# Mutations in a minibinder against a tail assembly chaperone

The surface this binder covered on the tail assembly chaperone consisted mostly of loops, with an exposed leucine, accessible backbone groups and several basic side chains on or near them. All structures and binding outcomes here came from computational prediction, and none was measured.

Target sequence: MPKLSANAAKAVQETEAVHGGGDFEPLPAGKYLGRLSDVKVRDQLNKHGAPQWSAEFQNLVSTETLEGAPGRQWLELTVPTGSKVPASYTNGPEKWAKYQAMVQGRLNAFFEAFGYTADSDTDEMLNEWAIITLKIETIQQGPKTGELTNRVVDVEAVPEDFDWEAAGVNPMAPNGDDDTF

Starting binder, 73 residues: MITREEYLALPEAERRAIAREYWAAVNEVLMAVYEQGPNISEEALDRAEAFFDRYYAVVGEQWDRLLPNKDDP

A model of the two together, with the target as the first chain:
């Protein structure tokens, strides 16, 4: 038996096409239900020498249309580094502190979206659902400069009154994980 | 590490190559410090930041051009 069915192979192809280098069709801006599938520390610091996390969301559903959206989305998070101003930052210590507070606030919003606190292990948050907000922006650097892409600009808890059935999602079901003992 | 005067005397392609090499070195060292998590002392953070700043003083002009930063205010 082939490893993938015809339907599964088509779904994989459609997901790759959204993220493929030859297809530049970002998702419409708006709010999406998504499942947190991974959180990793990026292997590169940002320009101010701070660590960065990448939180991956899959199984997206538009909250406007209640239709599934293809592909994955990544929320990029900066890890706060404290009050000492790096040489790369030239706007002074007051603005650095406000920037650090914003960085801290965005990271805290990520944990709060799942009902967790910032001292939690993110592995415990995997396969939980949140509402992410996408926008479309122009790539500013690198070989794809000028092309359009999505950016995750916010994350929040799924409302208590969210209609999971209308979205076609069972939040208690396995999300592609093997349930074997 | 070369001096800033030696670095600025080089053609841009060589400056870019050196800046990429220095970024990889700084990135490795600082990531190892930050992986210590809640056990990082204030002194270790100060040394890590001084280490970053020392390299930035030489090659920062290329780092500013080459590194993406979507969160920069």
């Amino acid at each position: 038996m082939p490893k993938l069915s015809a339907n599964a192979a088509k779904a994989v192809q459609e997901t790759e096409a959204v993220h493929g280098g030859g297809d530049f069709e970002p998702l419409p801006a708006g709010k999406y239900l998504g499942r947190l599938s991974d959180v990793k520390v990026r292997d590169q610091l940002n320009k101010h020498g701070a660590p960065q996390w990448s939180a991956e969301f899959q199984n997206l559903v538009s909250t406007e249309t209640l239709e599934g959206a293809p592909g994955r989305q990544w929320l990029e998070l900066t890890v706060p580094t404290g009050s000492k101003v790096p040489a790369s930052y030239t706007n002074g210590p007051e603005k650095w502190a406000k920037y650090q507070a914003m960085v801290q606030g965005r990271l805290n919003a990520f944990f709060e979206a799942f009902g967790y606190t910032a001292d939690s292990d993110t592995d415990e948050m995997l396969n939980e659902w949140a509402i992410i907000t996408l926008k479309i922006e122009t790539i500013q650097q690198g070989p794809k400069t000028g092309e359009l892409t999505n950016r995750v600009v916010d994350v929040e808890a799924v409302p208590e009154d969210f209609d999971w059935e209308a979205a076609g999602v069972n939040p208690m079901a396995p999300n592609g994980d093997d349930d074997t003992f | 590490m070369i001096t800033r005067e030696e670095y600025l005397a080089l053609p841009e392609a060589e400056r870019r190559a050196i800046a990429r090499e220095y970024w990889a070195a700084v990135n490795e060292v600082l990531m190892a410090v930050y992986e210590q998590g809640p056990n990082i002392s204030e002194e270790a953070l100060d040394r890590a930041e001084a280490f970053f700043d020392r390299y930035y003083a030489v090659v920062g002009e290329q780092w500013d051009r080459l590194l993406p930063n979507k969160d920069d205010p």

Binder helix 2 lay against target Q44 and L45, while helix 3 covered target K47 to G49 and the loop around A87. The binder's acidic C-terminal tail reached target K47, Y99, R106 and R151. Each mutant was made from, and compared with, the best design so far, called the template.

## N27I and D71L

Introducing N27I and D71L into the binder sharply lowered its predicted affinity, and the mutant could not be placed reliably on the target. N27, on helix 2, had hydrogen-bonded to the backbone of target D43 and L45. D71, in the tail, had formed salt bridges with target R106 and R151 and a hydrogen bond to T78. Hydrophobic side chains can supply none of these bonds, though the damage could not be apportioned between the mutations. Neither was kept.

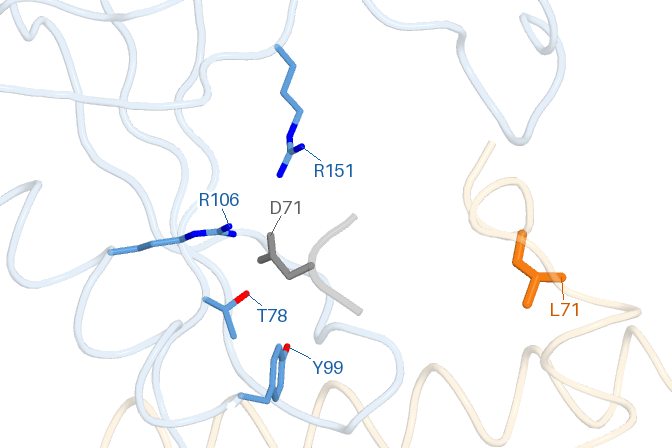
D71L laid onto the earlier pose, with the old side chain gray, the new one orange and target T78, Y99, R106 and R151 blue. The close-ups each come from a single predicted structure, whose polar contacts are dashed; only those that persist from model to model count as bonds in the text.

## D46Q

Given D46Q, the binder was expected to bind far better. D46, on helix 3, had only grazed target K84, and the glutamine made no lasting contact. Nearby, however, binder D53 gained a salt bridge to K84 and binder F52 met target P86, while binder Y34 lost touch with target T81. Removing a competing negative charge may have freed K84 to pair with D53. This mutant became the template.

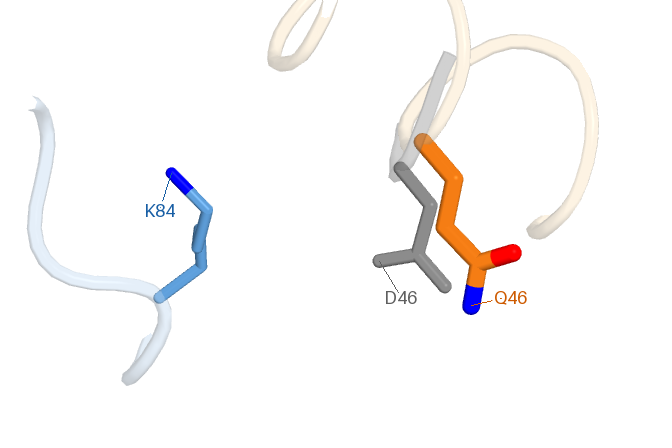
D46Q beside target K84.

## R16E and W23I

According to the prediction, the R16E and W23I mutant bound better than the template. Both sites were on helix 2, and position 16 had no stable target contact in either form. W23 had hydrogen-bonded to target Q44 and rested on L45, whereas isoleucine only brushed Q44.

Target Q44 now hydrogen-bonded to binder N27 and touched binder L67, and binder W63 bonded to the backbone of target K47, although binder P73 left target Y99. Removing the bulky indole perhaps let its neighbours settle, but the charge reversal could also have helped against this basic site. Both mutations were carried forward.

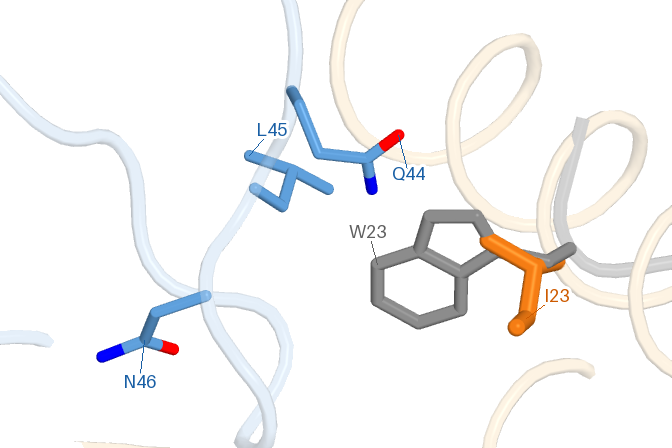
W23I with target Q44, L45 and N46.

## Y34V and F52S

Under Y34V and F52S, modelled binding was far worse, with no dependable arrangement of the complex. Y34, on helix 2, had leaned on target P51, and F52, on helix 3, had spanned target H48, G49, P86 and S88. Replacing both rings with short side chains probably removed too much packing at once. The template stayed unchanged.

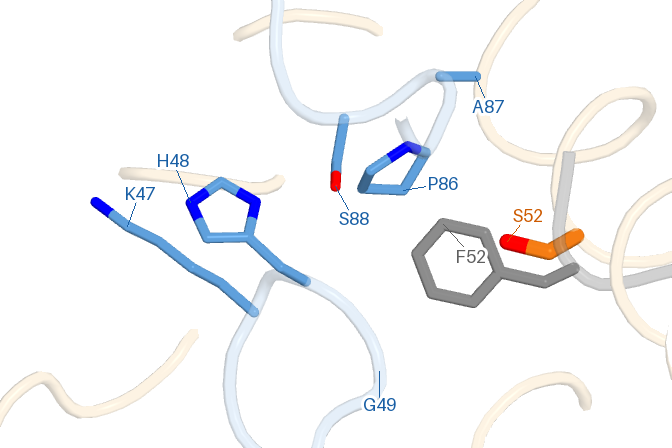
F52S with target K47, H48, G49, P86, A87 and S88.

## I23V and Y56A

Where I23V and Y56A were made, computed affinity fell steeply and no clear binding mode emerged. I23 had hardly reached target Q44, but Y56, on helix 3, had covered target A87 and S88. Losing that ring seemed the likelier cause, although neither mutation was tested alone. Both were dropped.

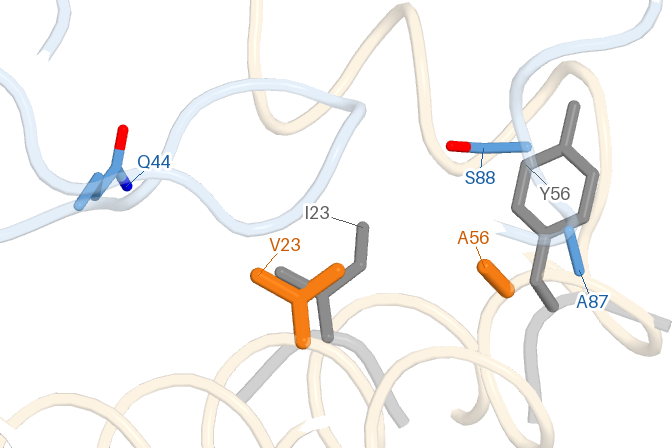
Y56A and I23V with target Q44, A87 and S88.

## I23F

Introducing I23F lowered the binder's predicted affinity. Phenylalanine sat against target Q44 more fully than isoleucine had, but binder N27 lost its hydrogen bond to Q44, and binder D64 lost its packing against target K47. That N27 bond had also been absent with tryptophan at 23, suggesting that a large ring here interfered with it. The template kept isoleucine.

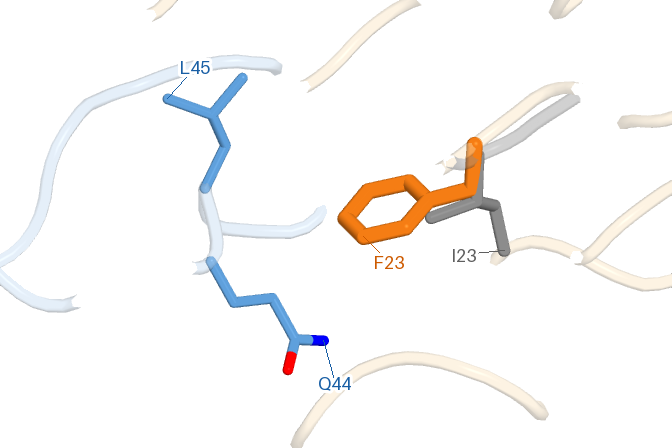
I23F with target Q44 and L45.

## N27F

With N27F, the binder was predicted to bind far worse. The asparagine had hydrogen-bonded to target Q44 and the backbone of D43 and L45, while phenylalanine merely lay against L45. Binder M31 gained contact with target D43, but binder L67 left target Q44 and binder D71 lost its salt bridge to target R106. An amide can both donate and accept hydrogen bonds, which probably explained its fit to this exposed backbone. N27 stayed.

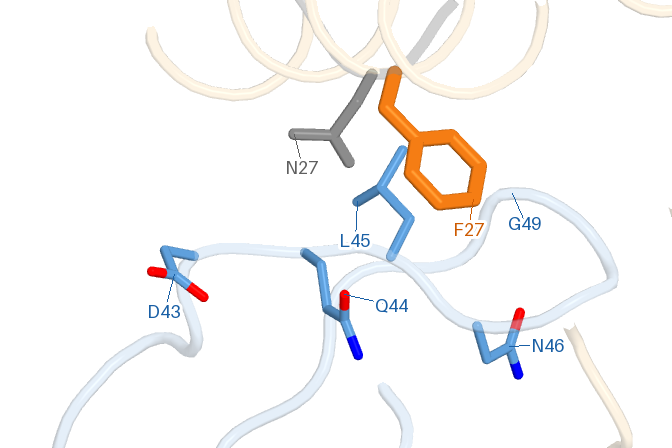
N27F with target D43, Q44, L45, N46 and G49.

## Y55M

The prediction had the Y55M mutant binding about as well as the template. Neither side chain at this helix 3 position held a contact with the target. Elsewhere, target G49 touched binder L30 instead of F52, and binder K70 lost a salt bridge to target E137. The position appeared tolerant of this swap, which was not adopted.

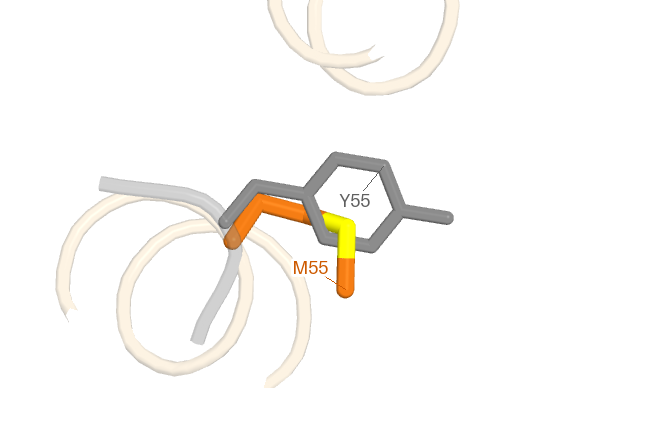
Y55M, with no target residue near enough to be drawn.

## N69D and P73F

Under N69D and P73F, predicted binding was essentially unaffected. In the tail, D69 kept the asparagine's contact with target K47 and hydrogen bond to Y99, but lost the bond to H48. P73 had only skimmed target Y89, whereas F73 lay against target K98, Y99 and M102 and bonded through its backbone to Y89 and N91. Binder D71 lost its bond to target T78. Gains and losses may have cancelled, and the template was retained.

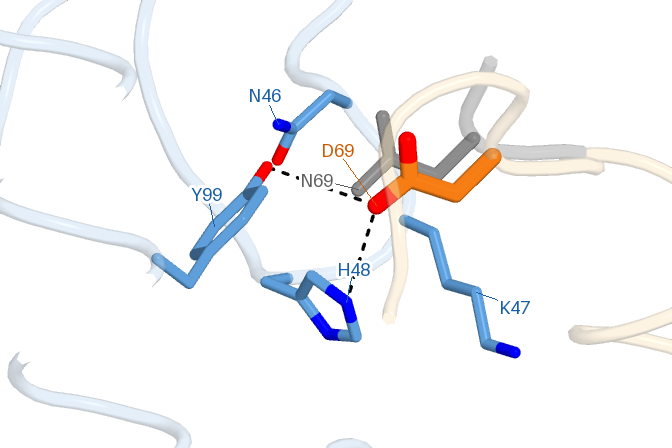
N69D with target N46, K47, H48 and Y99.

## W63K and R65K

Where W63K and R65K were made, expected affinity dropped sharply, and the binder's placement became uncertain. On helix 3, W63 had hydrogen-bonded to the backbone of target K47, and R65 had used its own backbone to bond to target Q141. Lysine at 65 preserved both backbone and charge, so suspicion fell on W63K, which traded a ring for a positive charge near K47. The pair could not confirm this, and neither was kept.

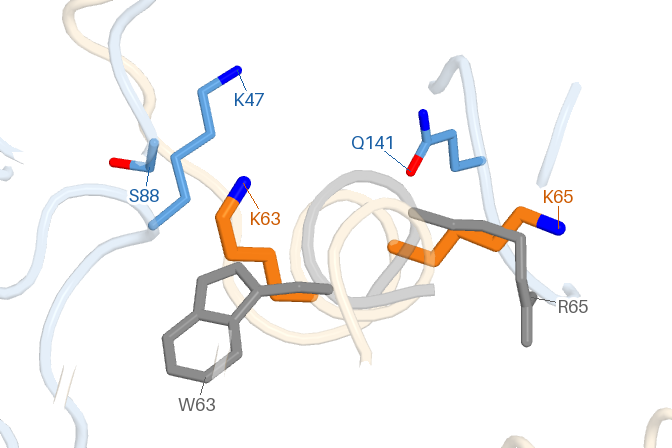
W63K and R65K with target K47, S88 and Q141.

## L67Y and D71P

Introducing L67Y and D71P into the tail greatly lowered modelled affinity, and the binder shifted on the target. L67 had rested on target Q44 and K47, but the tyrosine met G105 instead. Proline retained none of D71's contacts with target T78, Y99 and R106. Even binder N27 lost its bonds to target D43 and Q44. As with D71L, removing the carboxylate was a plausible cause, though the larger tyrosine or proline's rigid backbone could also have redirected the tail. The template stood.

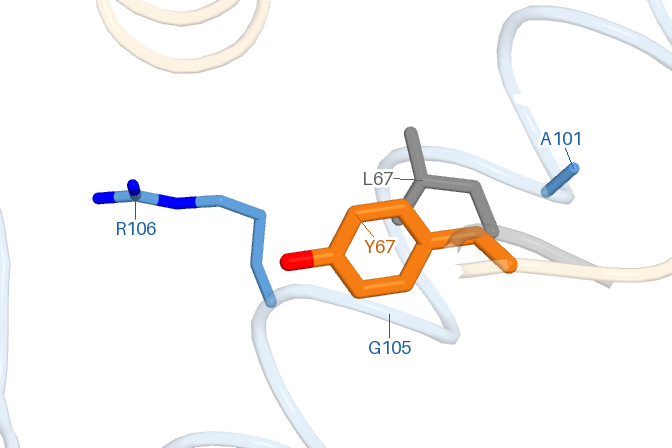
L67Y with target A101, G105 and R106, the old binder laid onto the new pose.

## F52M

Given F52M, the binder was expected to bind much as before. Methionine kept the packing against target H48 and G49 and gave up P86 and S88. This suggested that position 52 did not need a ring, and that its reach to the latter loop was dispensable. The mutation was not carried forward.

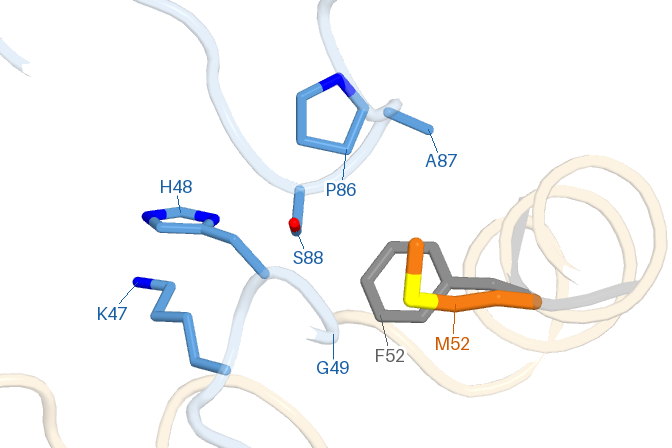
F52M with target K47, H48, G49, P86, A87 and S88.

## E49Y and D53S

According to the prediction, the E49Y and D53S mutant bound worse than the template. On helix 3, tyrosine touched target K84 as E49 had. Serine, however, lost D53's salt bridge to K84 and its hydrogen bond to the backbone of target A87, which it scarcely reached. Removing both acids from beside a lysine probably weakened the hold on this loop. Both mutations were discarded.

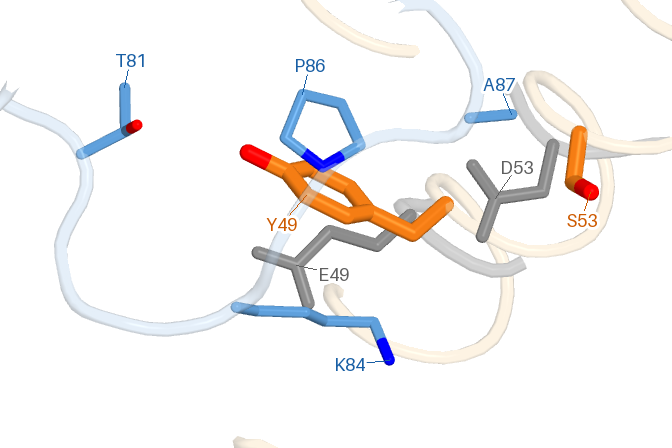
E49Y and D53S with target T81, K84, P86 and A87.

## F52H and N69E

Under F52H and N69E, computed binding was better. Histidine kept only H48 among phenylalanine's packing partners on the target, but added a hydrogen bond to the backbone of K47. E69 held on to target K47 and Y99 while losing the asparagine's bond to H48. Among other adjustments, binder D71 exchanged target T78 and Y99 for a salt bridge to R151, and binder L30 met target G49.

The histidine's bond was a reasonable explanation, as was the added negative charge near target K47, and neither mutation was tested alone. Both entered the template.

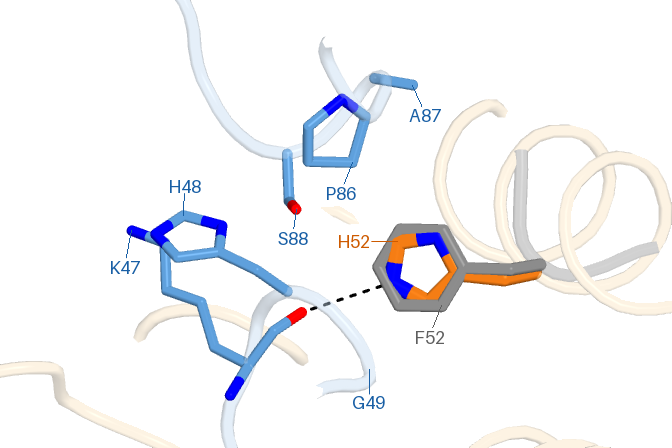
F52H with target K47, H48, G49, P86, A87 and S88.

## M31V and W63Q

Where M31V and W63Q were made, predicted affinity fell a long way. Valine, on helix 2, still touched target L45 as methionine had. Glutamine preserved W63's hydrogen bond to the backbone of target K47 but no longer packed against that residue. Smaller side chains may have buried less surface, though the contacts did not fully explain so large a drop. Neither was kept.

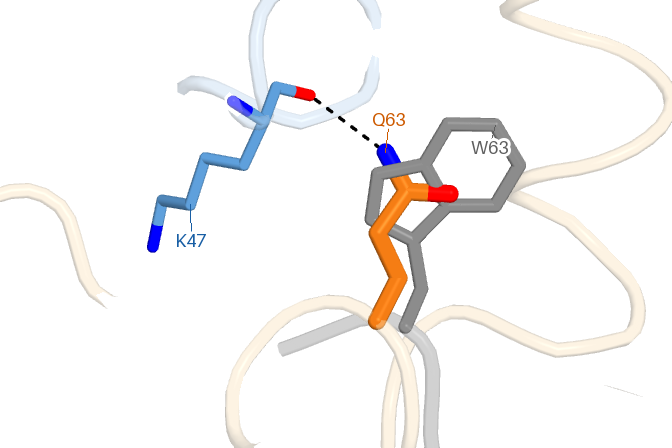
W63Q beside target K47.

## The design with R16E, W23I, D46Q, F52H and N69E

The best design overall carried these five mutations and was predicted to bind far better than the start, with a confidently modelled interface.

Final sequence: MITREEYLALPEAEREAIAREYIAAVNEVLMAVYEQGPNISEEALQRAEAFHDRYYAVVGEQWDRLLPEKDDP

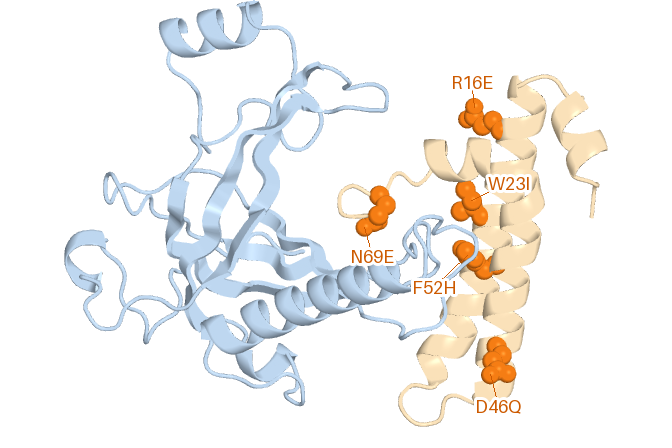
The whole final complex, with the target pale blue, the binder pale orange and the side chains that differ from the start as orange spheres.

## What this target wanted from a binder

The predictions favored hydrogen bonds to the backbone of the target loop from D43 to K47, supplied by binder N27, H52 and W63. The evidence was clearest for asparagine at 27. Around these bonds, binder L30 and M31 covered target L45, binder L67 rested on Q44 and K47, and binder Y34 and Y56 lay against target P51 and the A87 loop, respectively.

They also favored acids facing the target's basic residues: binder D64, E69 and D72 around K47, D71 at R106 and R151, and E49 and D53 near K84. Placement mattered, since neutral glutamine did far better than aspartate at binder position 46.

The changes to avoid, by these predictions, were phenylalanine at binder position 23 or 27 and, on the less direct evidence of paired mutations, removing the acids at 53 or 71 or shrinking the aromatics at 34, 56 or 63.